# Nanobody substitutions against a Rhizobiaceae MutT protein

The target is the DNA mismatch repair protein MutT from Rhizobiaceae: MNSAFKPQNDMAGWPPENTVFPVARIDLKVITGDHPFHLNEAAAAQENWKREIASNPALYDGRMIFQHRLEVSEQAVAGEGYVTPFSTFMWWRKHRERGGGFHVFAFPVAVSSDGAIIAIRMAQHTANPGQVYCAAGSMDENDIVDNRCDVEGNMRREVLEETGLDLDVAVAEPGYYATHANRSVTLFRIFRFPWTADEMLEKIRAHMLVDEEKEIDGAVAIRSADPTAHRYSSAMPPILAWFFARAEQL

The starting binder is a 119-residue nanobody: EVQLVESGGGLVQPGGSLTLSCAASGFTSNAFEMAWYRQAPGKKRELVAGIDSSGRPIYMDSVKGRFTISRDNAKNSVYLQMNSLRAEDTAVYYCAAVDEDGDELKDYWGQGTLVTVSS

Modelled complex:
């Protein structure tokens, strides 16, 4: 089957894949209208969506912000995104090598007072079943402020909804970092909580027991960079390696 | 291994009462918290009531005043007293817990017990 898009060097100048680098500025514009990939691929996306919901009926075809153009460097992560059906994103995600878009995710890296990273495990009915990563979710229409993605607002909302933790309790380290692979960019910021990992897990346990959404089915305290310790999402190993190497030198 | 076993379901008339029991074993924590959920045909699973380790309850609005959750720590059991039952209370009722084992939290669920409210 011939691709609708040609491979592009639209990542020229990006830092190497699976490395962590600081980011001085984030400027994720939201453009009115339809994403060009959606305009070209909507029919195929709907055919794929029928297959997706047949195998996972719990999936919902909501609306999310999906990037079209994206510039990535230590100076900035800047892009043009569109409010796009989740079905189109799922189709793109299945064939990322064809191009036509980029995904941006934002990880609040929650750190306990005793130095562990607190992560969640996604429930089996979600789009990322069984994966372990920082509490996060796709940016959507609720994250648009002044025609731009409110990255920090998204992180606060997702952490609260998924874990019950309030990022305002934590001390945020200055600045953002990023890592990327496979046309996906993970922005992250470190949030240091005043509680031990055990205390943080206890708070998450109380939330999980009565949370009707059940988007997560577990949480973990991560104390090493071992990439095989859990079924990590692909952005986690570079972040863990960077974080724990830095922590040893402090 | 955490195991949760529900009992007490059955057929009851509208306005009637039932008591559900959940026996728990295998927890690695000394303090456990438990909840009752239910799932009616064609609906998503929903919270009914929860109880923390000190015995403090929480209820969904639709069952407040009709249902009472309680615990017996000596028997590691949680109970749901259901009074003034209505047809819309018909569902499979599940006992749930979250347990902490070292650095990891995990959800646990029982097999469910059917409650049918029918004239």
């Amino acid at each position: 089957m011939n691709s609708a898009f040609k491979p592009q060097n639209d990542m020229a100048g990006w830092p190497p894949e699976n490395t962590v680098f600081p980011v001085a500025r984030i400027d994720l514009k939201v453009i009115t209208g339809d994403h060009p990939f959606h305009l070209n691929e909507a029919a195929a996306a709907q055919e794929n969506w029928k297959r997706e919901i047949a195998s996972n009926p719990a999936l919902y075809d909501g609306r999310m912000i999906f990037q079209h153009r994206l510039e990535v460097s230590e100076q900035a992560v800047a892009g043009e995104g569109y409010v796009t059906p989740f079905s189109t994103f799922m189709w793109w995600r299945k064939h990322r090598e064809r191009g036509g878009g980029f995904h941006v995710f934002a990880f609040p890296v929650a750190v306990s007072s005793d130095g562990a990273i607190i992560a969640i495990r996604m429930a089996q009915h979600t789009a990322n079943p069984g994966q372990v990563y920082c509490a996060a979710g796709s940016m959507d229409e609720n994250d648009i402020v002044d025609n731009r993605c409110d990255v920090e607002g998204n992180m606060r909302r997702e952490v609260l909804e998924e874990t019950g933790l309030d990022l305002d309790v934590a001390v945020a380290e200055p600045g953002y970092y990023a890592t990327h692979a496979n046309r996906s960019v993970t922005l992250f910021r470190i949030f240091r909580f005043p509680w031990t990992a055990d205390e943080m897990l206890e708070k998450i346990r109380a939330h999980m027991l009565v949370d009707e959404e059940k988007e997560i089915d577990g949480a973990v305290a991560i104390r090493s960079a071992d990439p095989t310790a859990h079924r990590y999402s692909s952005a986690m190993p570079p972040i863990l390696a960077w974080f724990f190497a830095r922590a040893e030198q402090l | 291994e955490v195991q949760l076993v529900e009992s007490g379901g059955g057929l009851v008339q509208p306005g009637g009462s039932l008591t559900l029991s959940c026996a728990a074993s295998g927890f690695t924590s000394n303090a456990f918290e438990m909840a009752w959920y239910r799932q009616a045909p064609g609906k998503k699973r929903e919270l009914v009531a929860g109880i923390d380790s000190s015995g403090r309850p929480i209820y969904m609005d639709s069952v407040k005043g009709r249902f009472t959750i309680s615990r017996d720590n000596a028997k590691n059991s949680v109970y749901l007293q259901m009074n003034s039952l209505r047809a819309e209370d018909t569902a499979v009722y599940y006992c749930a817990a979250v347990d902490e084992d070292g650095d990891e939290l995990k959800d646990y669920w029982g097999q469910g017990t059917l409650v049918t409210v029918s004239s």

The target site includes a helical stretch from Asp198 to Val210, a loop carrying Lys214, and a strand from Asp217 to Ala221, with Arg121 and Arg223 nearby. The nanobody meets it through framework residues and its binding loops (CDRs), chiefly CDR3.

Numbering is sequential along each chain and follows no antibody scheme. Every substitution is in the binder, and residues numbered 121 or higher are the target's. Each trial modifies the incumbent, the best design so far, and is compared with it. All structures and binding effects are computed, not measured, and may be mistaken.

## Trial 1: Isoleucine in place of Val98, methionine in place of Leu105, proline in place of Asp107

How does CDR3 take these three substitutions?

Prediction: The variant ranks far lower, with no reliable pose. In the incumbent, Val98 and Leu105 rest against the target helix, while Asp107 pairs with Lys214 and bonds backbone to backbone with Asp217. Proline lacks an amide hydrogen and could disturb that pairing, though its effect is not isolated.

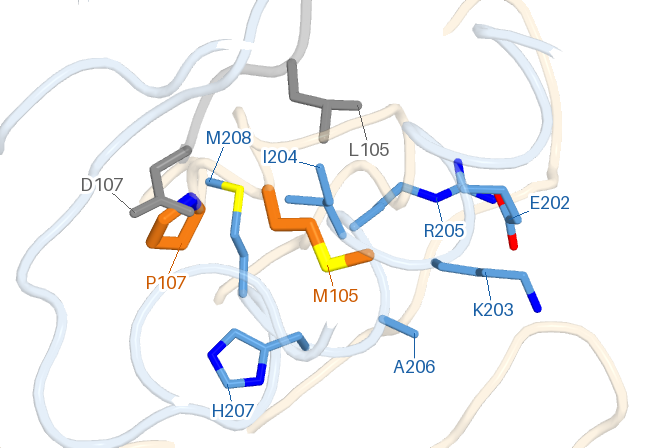
Methionine in place of Leu105 and proline in place of Asp107, overlaid on the earlier pose near target Arg205 and Met208, with old side chains gray, new ones orange and target residues blue. Here and below, any dashes link polar atoms that lie close in one sampled model; the text counts only contacts that most of the models share.

## Trial 2: Aspartate in place of Ser29, lysine in place of Ile58, histidine in place of Asp107

What follows from altering charge in every CDR?

Prediction: Predicted affinity falls sharply, and the binder's placement becomes uncertain. Ser29 has no stable contact and Ile58 only grazes target Val210. Losing Asp107's salt bridge to Lys214 is therefore a plausible, unproven cause.

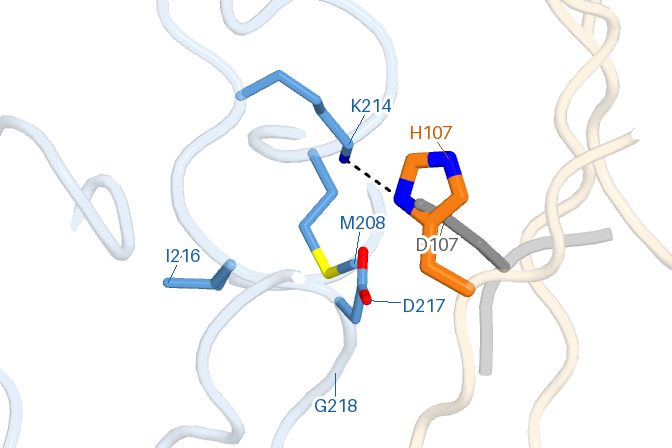
Histidine in place of Asp107, with target Lys214 and Asp217.

## Trial 3: Glutamate in place of Ala31, phenylalanine in place of Leu105

Do larger residues suit these CDR1 and CDR3 positions?

Prediction: The pair is computed to be strongly unfavorable, leaving no dependable pose. Ala31 only brushes target Arg205, whereas Leu105 nestles among Leu201, Ile204, Arg205, Met208 and Ala219. A rigid ring may fit there poorly, but the glutamate could also contribute.

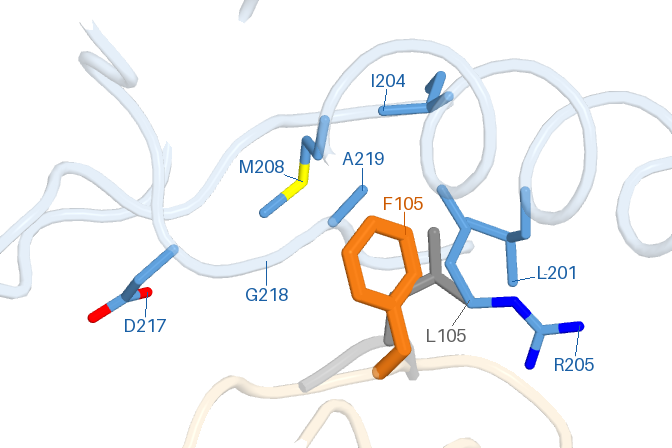
Phenylalanine in place of Leu105, with target Leu201, Ile204 and Met208.

## Trial 4: Tryptophan in place of Val98, tyrosine in place of Asp107

What do two aromatic residues do in CDR3?

Prediction: This design is predicted to bind much worse and cannot be placed reliably. Tryptophan may crowd valine's spot against target Arg205, Met208 and Leu209, while tyrosine removes the charge that pairs with Lys214.

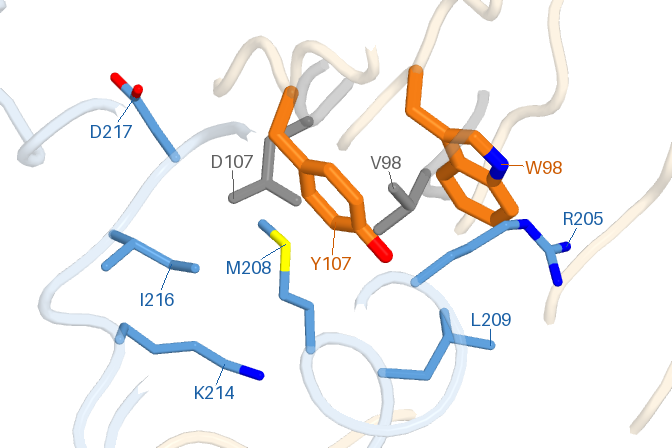
Tryptophan in place of Val98 and tyrosine in place of Asp107, with target Met208, Leu209 and Lys214.

## Trial 5: Isoleucine in place of Glu33

Can this CDR1 acid give way to a hydrophobic residue?

Prediction: It ranks far lower, without a trustworthy pose. Glu33 lies near target Glu202, so removing its charge might be expected to ease repulsion. The starting contacts do not explain the result.

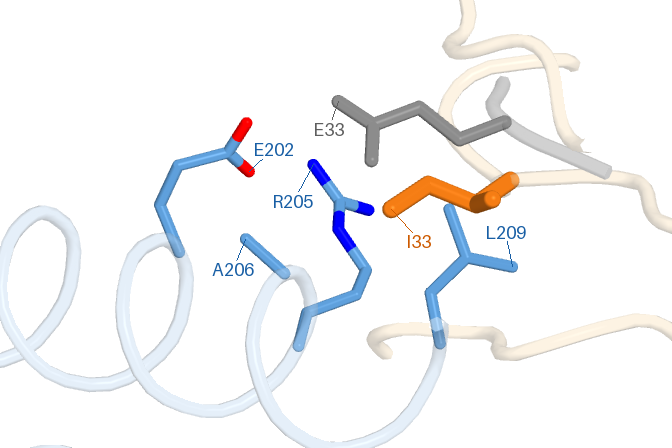
Isoleucine in place of Glu33, with target Glu202 and Arg205.

## Trial 6: Threonine in place of Glu104

How does a short, neutral side chain fare here in CDR3?

Prediction: Predicted affinity falls steeply, and no clear binding mode emerges. Glu104 forms a salt bridge with target Arg121 and lies against Val220. Threonine has neither its charge nor its reach, which probably accounts for the loss.

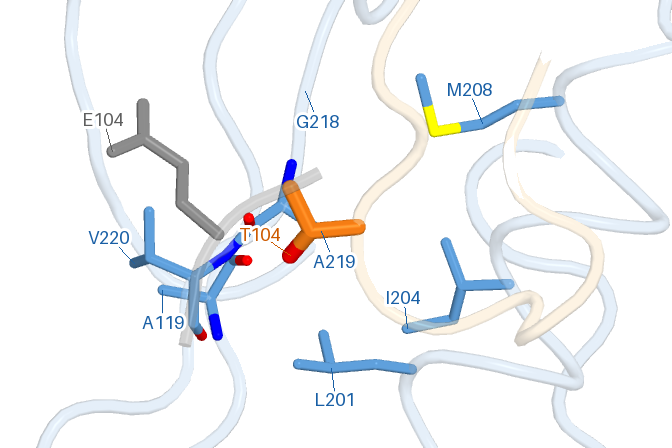
Threonine in place of Glu104, overlaid on the earlier pose near target Ala219 and Val220.

## Trial 7: Asparagine in place of Ala31, aspartate in place of Glu104

What happens when CDR1 gains an amide and this CDR3 acid shortens?

Prediction: The combination is computed to be highly unfavorable, with an unresolved pose. Aspartate keeps the charge but may fall short of target Arg121. Ala31 hardly touches the target, though its substitution cannot be ruled out as a cause.

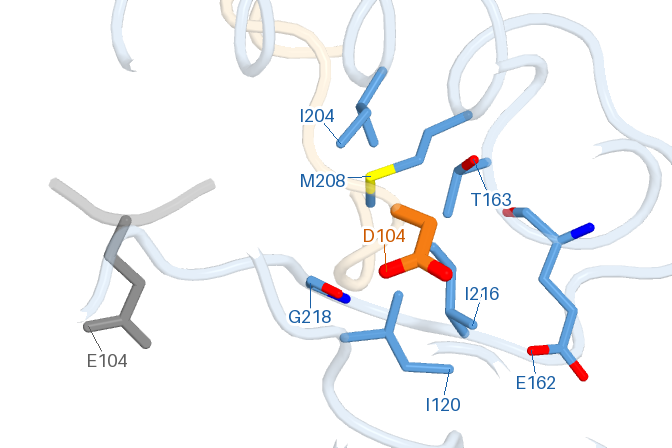
Aspartate in place of Glu104, overlaid on the earlier pose near target Ile216 and Gly218.

## Trial 8: Leucine in place of Val98

Does an extra carbon in CDR3 matter?

Prediction: The ranking is essentially unchanged, and the starting design remains the incumbent. Leucine keeps valine's contacts with target Arg205 and Met208 but loses Leu209. Elsewhere, binder Lys44 gains a salt bridge to Glu213 while Leu47 loses its hold on Glu212, so gains and losses may cancel.

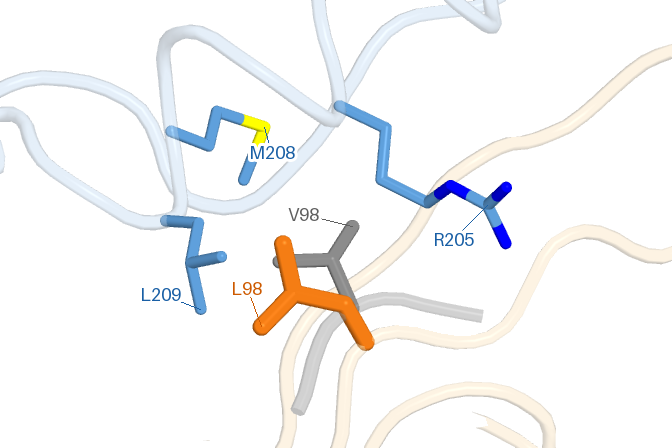
Leucine in place of Val98, with target Arg205, Met208 and Leu209.

## Trial 9: Asparagine in place of Glu100, arginine in place of Lys106

What comes of removing a CDR3 acid and exchanging one base for another?

Prediction: The modelled interface improves, and both substitutions are carried forward. Glu100 sits near the target's acidic Asp198 and Glu202, whereas neutral asparagine hydrogen-bonds to Glu202. The Val98 backbone also gains a bond to Arg205. Lys106 only skims Arg121 and Asp217, and arginine puts its positive charge close to Arg121. Relief of repulsion at position 100 thus seems the likelier cause, although neither change is tested alone.

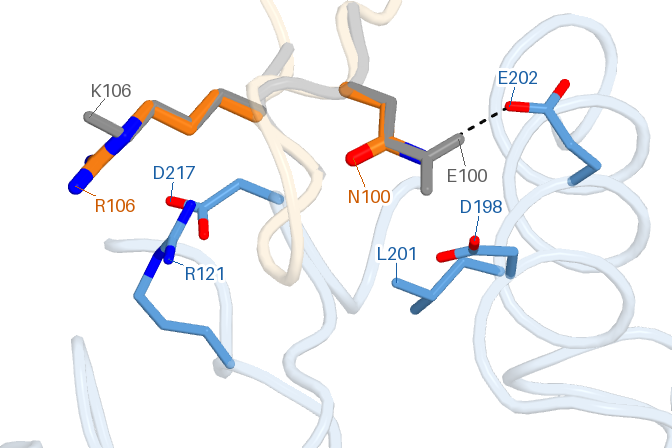
Asparagine in place of Glu100 and arginine in place of Lys106, with target Arg121, Asp198 and Glu202.

## Trial 10: Phenylalanine in place of Leu105

How does this ring fare by itself in the new incumbent?

Prediction: The variant is predicted to bind far worse and has no convincing pose. Leu105 fits against target Leu201, Ile204 and Met208 while its backbone bonds to Ala219 and Arg121. Both side chains are hydrophobic, so size or shape appears to matter.

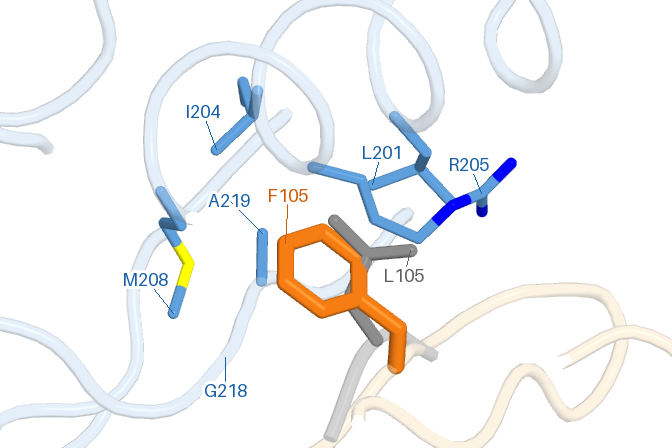
Phenylalanine in place of Leu105, with target Ile204, Met208 and Ala219.

## Trial 11: Aspartate in place of Ser29, phenylalanine in place of Asp103

What if CDR1 gains an acid while CDR3 loses one?

Prediction: Predicted affinity falls a long way, and the bound arrangement is uncertain. Ser29 has no lasting contact, but Asp103 forms a salt bridge with target Arg223 and a backbone bond with Ala221. Phenylalanine cannot supply that charge, a likely contributor.

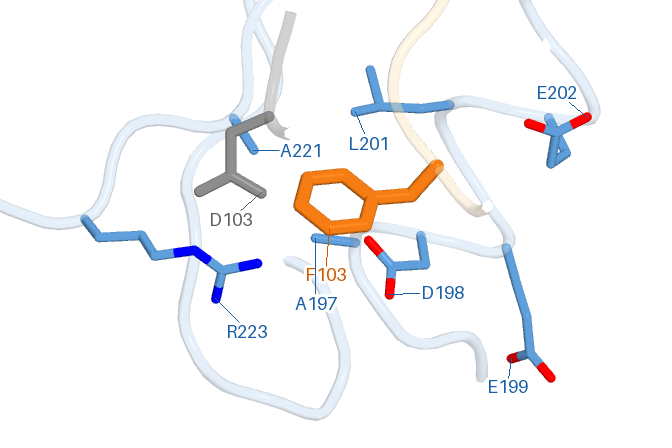
Phenylalanine in place of Asp103, overlaid on the earlier pose near target Ala221 and Arg223.

## Trial 12: Leucine in place of Phe32, leucine in place of Ala97, phenylalanine in place of Leu105

Does redistributing hydrophobic bulk across CDR1 and CDR3 help?

Prediction: The modelled interface deteriorates greatly. Both new leucines lose their predecessors' faint contacts with the target helix. Phe105 keeps leucine's packing partners and adds Gly218, but its backbone bond to Arg121 disappears. Binder Glu33 gains a salt bridge to Arg205, yet it and Ala35 leave Leu209, and Leu47 leaves Val210. The added bulk may shift how the binder sits.

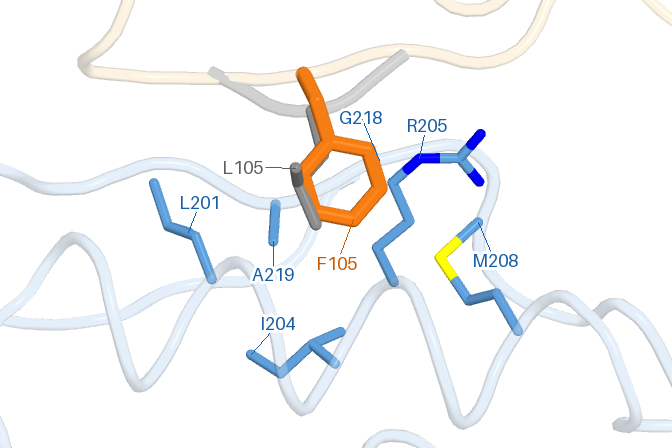
Phenylalanine in place of Leu105, with target Met208, Gly218 and Ala219.

## Trial 13: Isoleucine in place of Val98, glycine in place of Glu104, leucine in place of Asp107

How does a less acidic, more hydrophobic CDR3 compare?

Prediction: It ranks lower. Ile98 keeps valine's packing but loses the backbone bond to target Arg205. Gly104 makes only glancing contacts, and Leu107 retains the backbone pairing with Asp217. The salt bridges to Arg121 and Lys214 are gone, which may explain the decline.

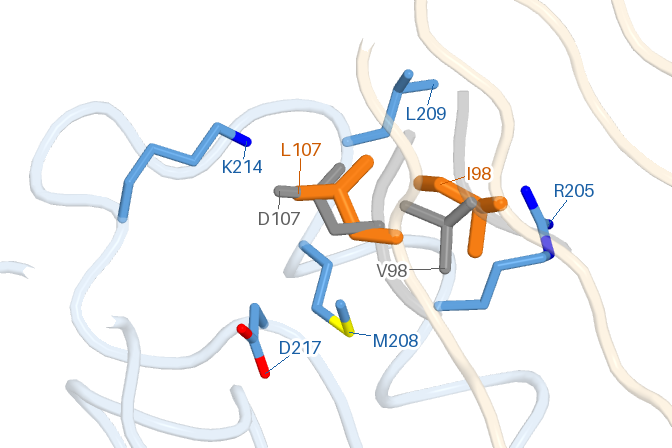
Isoleucine in place of Val98 and leucine in place of Asp107, with target Arg205, Lys214 and Asp217.

## Trial 14: Tyrosine in place of Val98

Does a ring with a polar tip suit this CDR3 position?

Prediction: Predicted affinity rises, and tyrosine joins the incumbent. It lies against target Arg205, Met208 and Leu209, as valine does, and adds a hydrogen bond to Lys214, though the backbone bond to Arg205 is lost. Binder Tyr37 also gains a bond to Lys214 and Asn100 to Asp198, while Ala35 and Leu47 give up some contacts. Tyrosine plausibly offers a mix of packing and polar reach that leucine lacks.

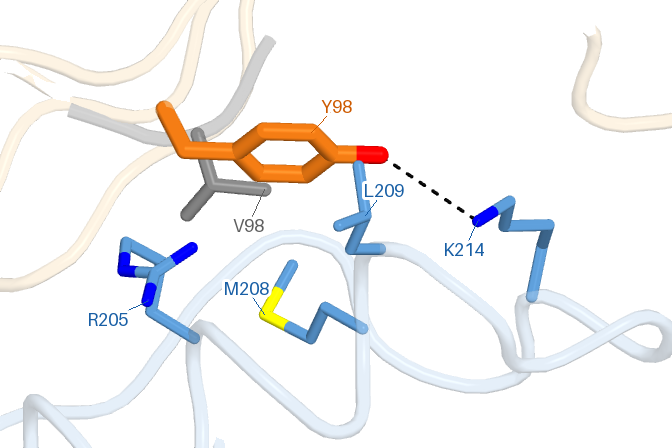
Tyrosine in place of Val98, with target Arg205, Met208, Leu209 and Lys214.

## Trial 15: Methionine in place of Tyr98, tyrosine in place of Arg106

What if the tyrosine sits farther along CDR3?

Prediction: The change is computed to be very unfavorable. Met98 keeps target Arg205 and Met208 but loses Leu209 and the Lys214 bond. Tyr106 rests on Arg121 without arginine's repulsion, yet Asn100 loses Asp198 and Leu201, and Leu105 loses Met208. A looser grip on the helix may outweigh the gains.

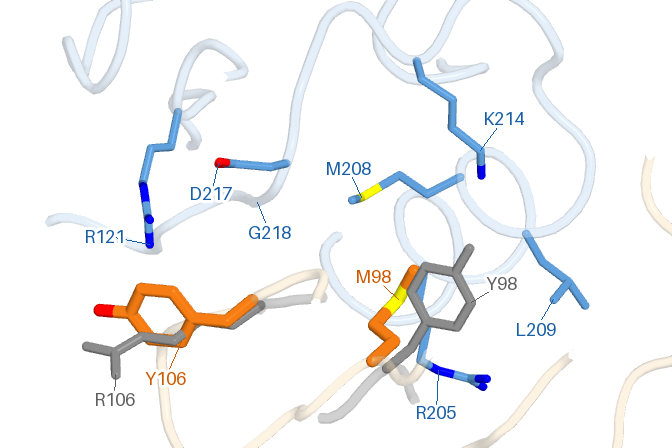
Methionine in place of Tyr98 and tyrosine in place of Arg106, with target Arg121, Met208 and Leu209.

## Trial 16: Asparagine in place of Ala31, isoleucine in place of Phe32, glutamate in place of Asp103

How do two CDR1 changes combine with a longer CDR3 acid?

Prediction: The design is predicted to bind better, and all three are carried forward. Ala31 and Phe32 have no stable target contact, whereas Asn31 hydrogen-bonds to Glu202 and Arg205, and Ile32 grazes Arg205. Glu103 preserves aspartate's backbone bond to Ala221 and salt bridge to Arg223, and adds packing against that arginine. The new polar bonds and the longer acid may both help, but their shares cannot be separated.

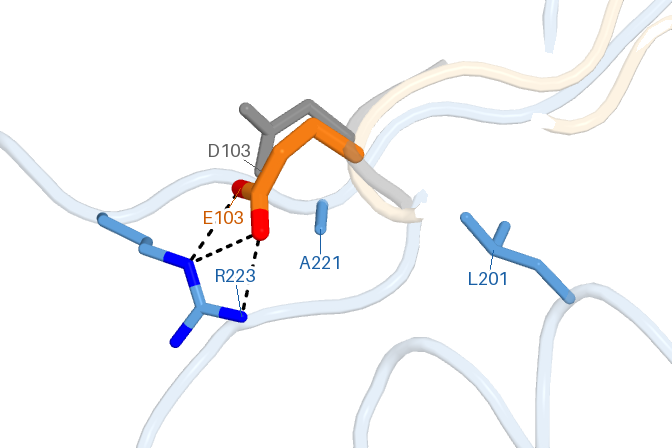
Glutamate in place of Asp103, with target Leu201, Ala221 and Arg223.

## Trial 17: Arginine in place of Tyr98, glutamate in place of Asp99, tyrosine in place of Leu105

What does a more polar CDR3 do?

Prediction: The variant ranks far lower, with no credible pose. Asp99 scarcely meets target Arg205, but Tyr98 and Leu105 both cover hydrophobic parts of the helix. A charge at one and a bulky polar ring at the other probably disrupt that packing.

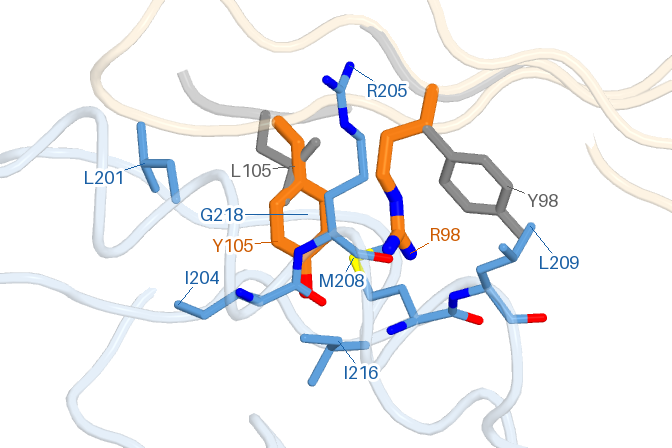
Arginine in place of Tyr98 and tyrosine in place of Leu105, overlaid on the earlier pose near target Ile204, Met208 and Leu209.

## The highest-ranked design

The design from trial 16 is the best overall, ranking far above the start with a confidently predicted interface. It carries Asn31, Ile32, Tyr98, Asn100, Glu103 and Arg106.

Its sequence is: EVQLVESGGGLVQPGGSLTLSCAASGFTSNNIEMAWYRQAPGKKRELVAGIDSSGRPIYMDSVKGRFTISRDNAKNSVYLQMNSLRAEDTAVYYCAAYDNDGEELRDYWGQGTLVTVSS

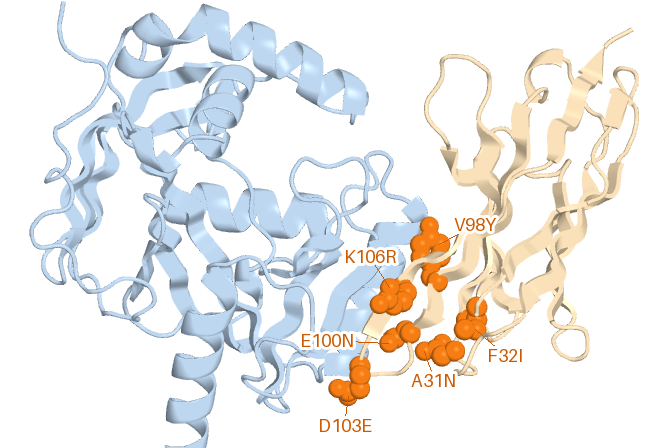
The final complex, with the target pale blue, the binder pale orange and side chains that differ from the start as orange spheres.

## What this target wants from a binder

The predictions favor a CDR3 that pairs its backbone with the target strand while packing against the helix. Binder positions 103, 105 and 107 bond to target Ala221, Ala219 and Asp217, respectively. Leucine is preferred at 105, among Leu201, Ile204 and Met208. Tyrosine is preferred at 98, over Arg205, Met208 and Leu209, although its bond to Lys214 does not persist in the final model. Framework Tyr37, Leu47 and Trp109 add support at Leu209 and Lys214.

Around this core, the predictions favor acids facing the target's arginines: aspartate or glutamate at 103 for Arg223, Glu104 for Arg121, and Glu33, which pairs with Arg205 in the final model. Near the acidic Asp198 and Glu202, they favor neutral hydrogen-bonding side chains such as Asn31 and Asn100, though each arrives with other substitutions.

The predictions argue against aromatic residues at 105 and against removing the glutamate at 33 or 104. Keeping Asp107 is also prudent, since every variant replacing it ranks lower, although none changes it alone.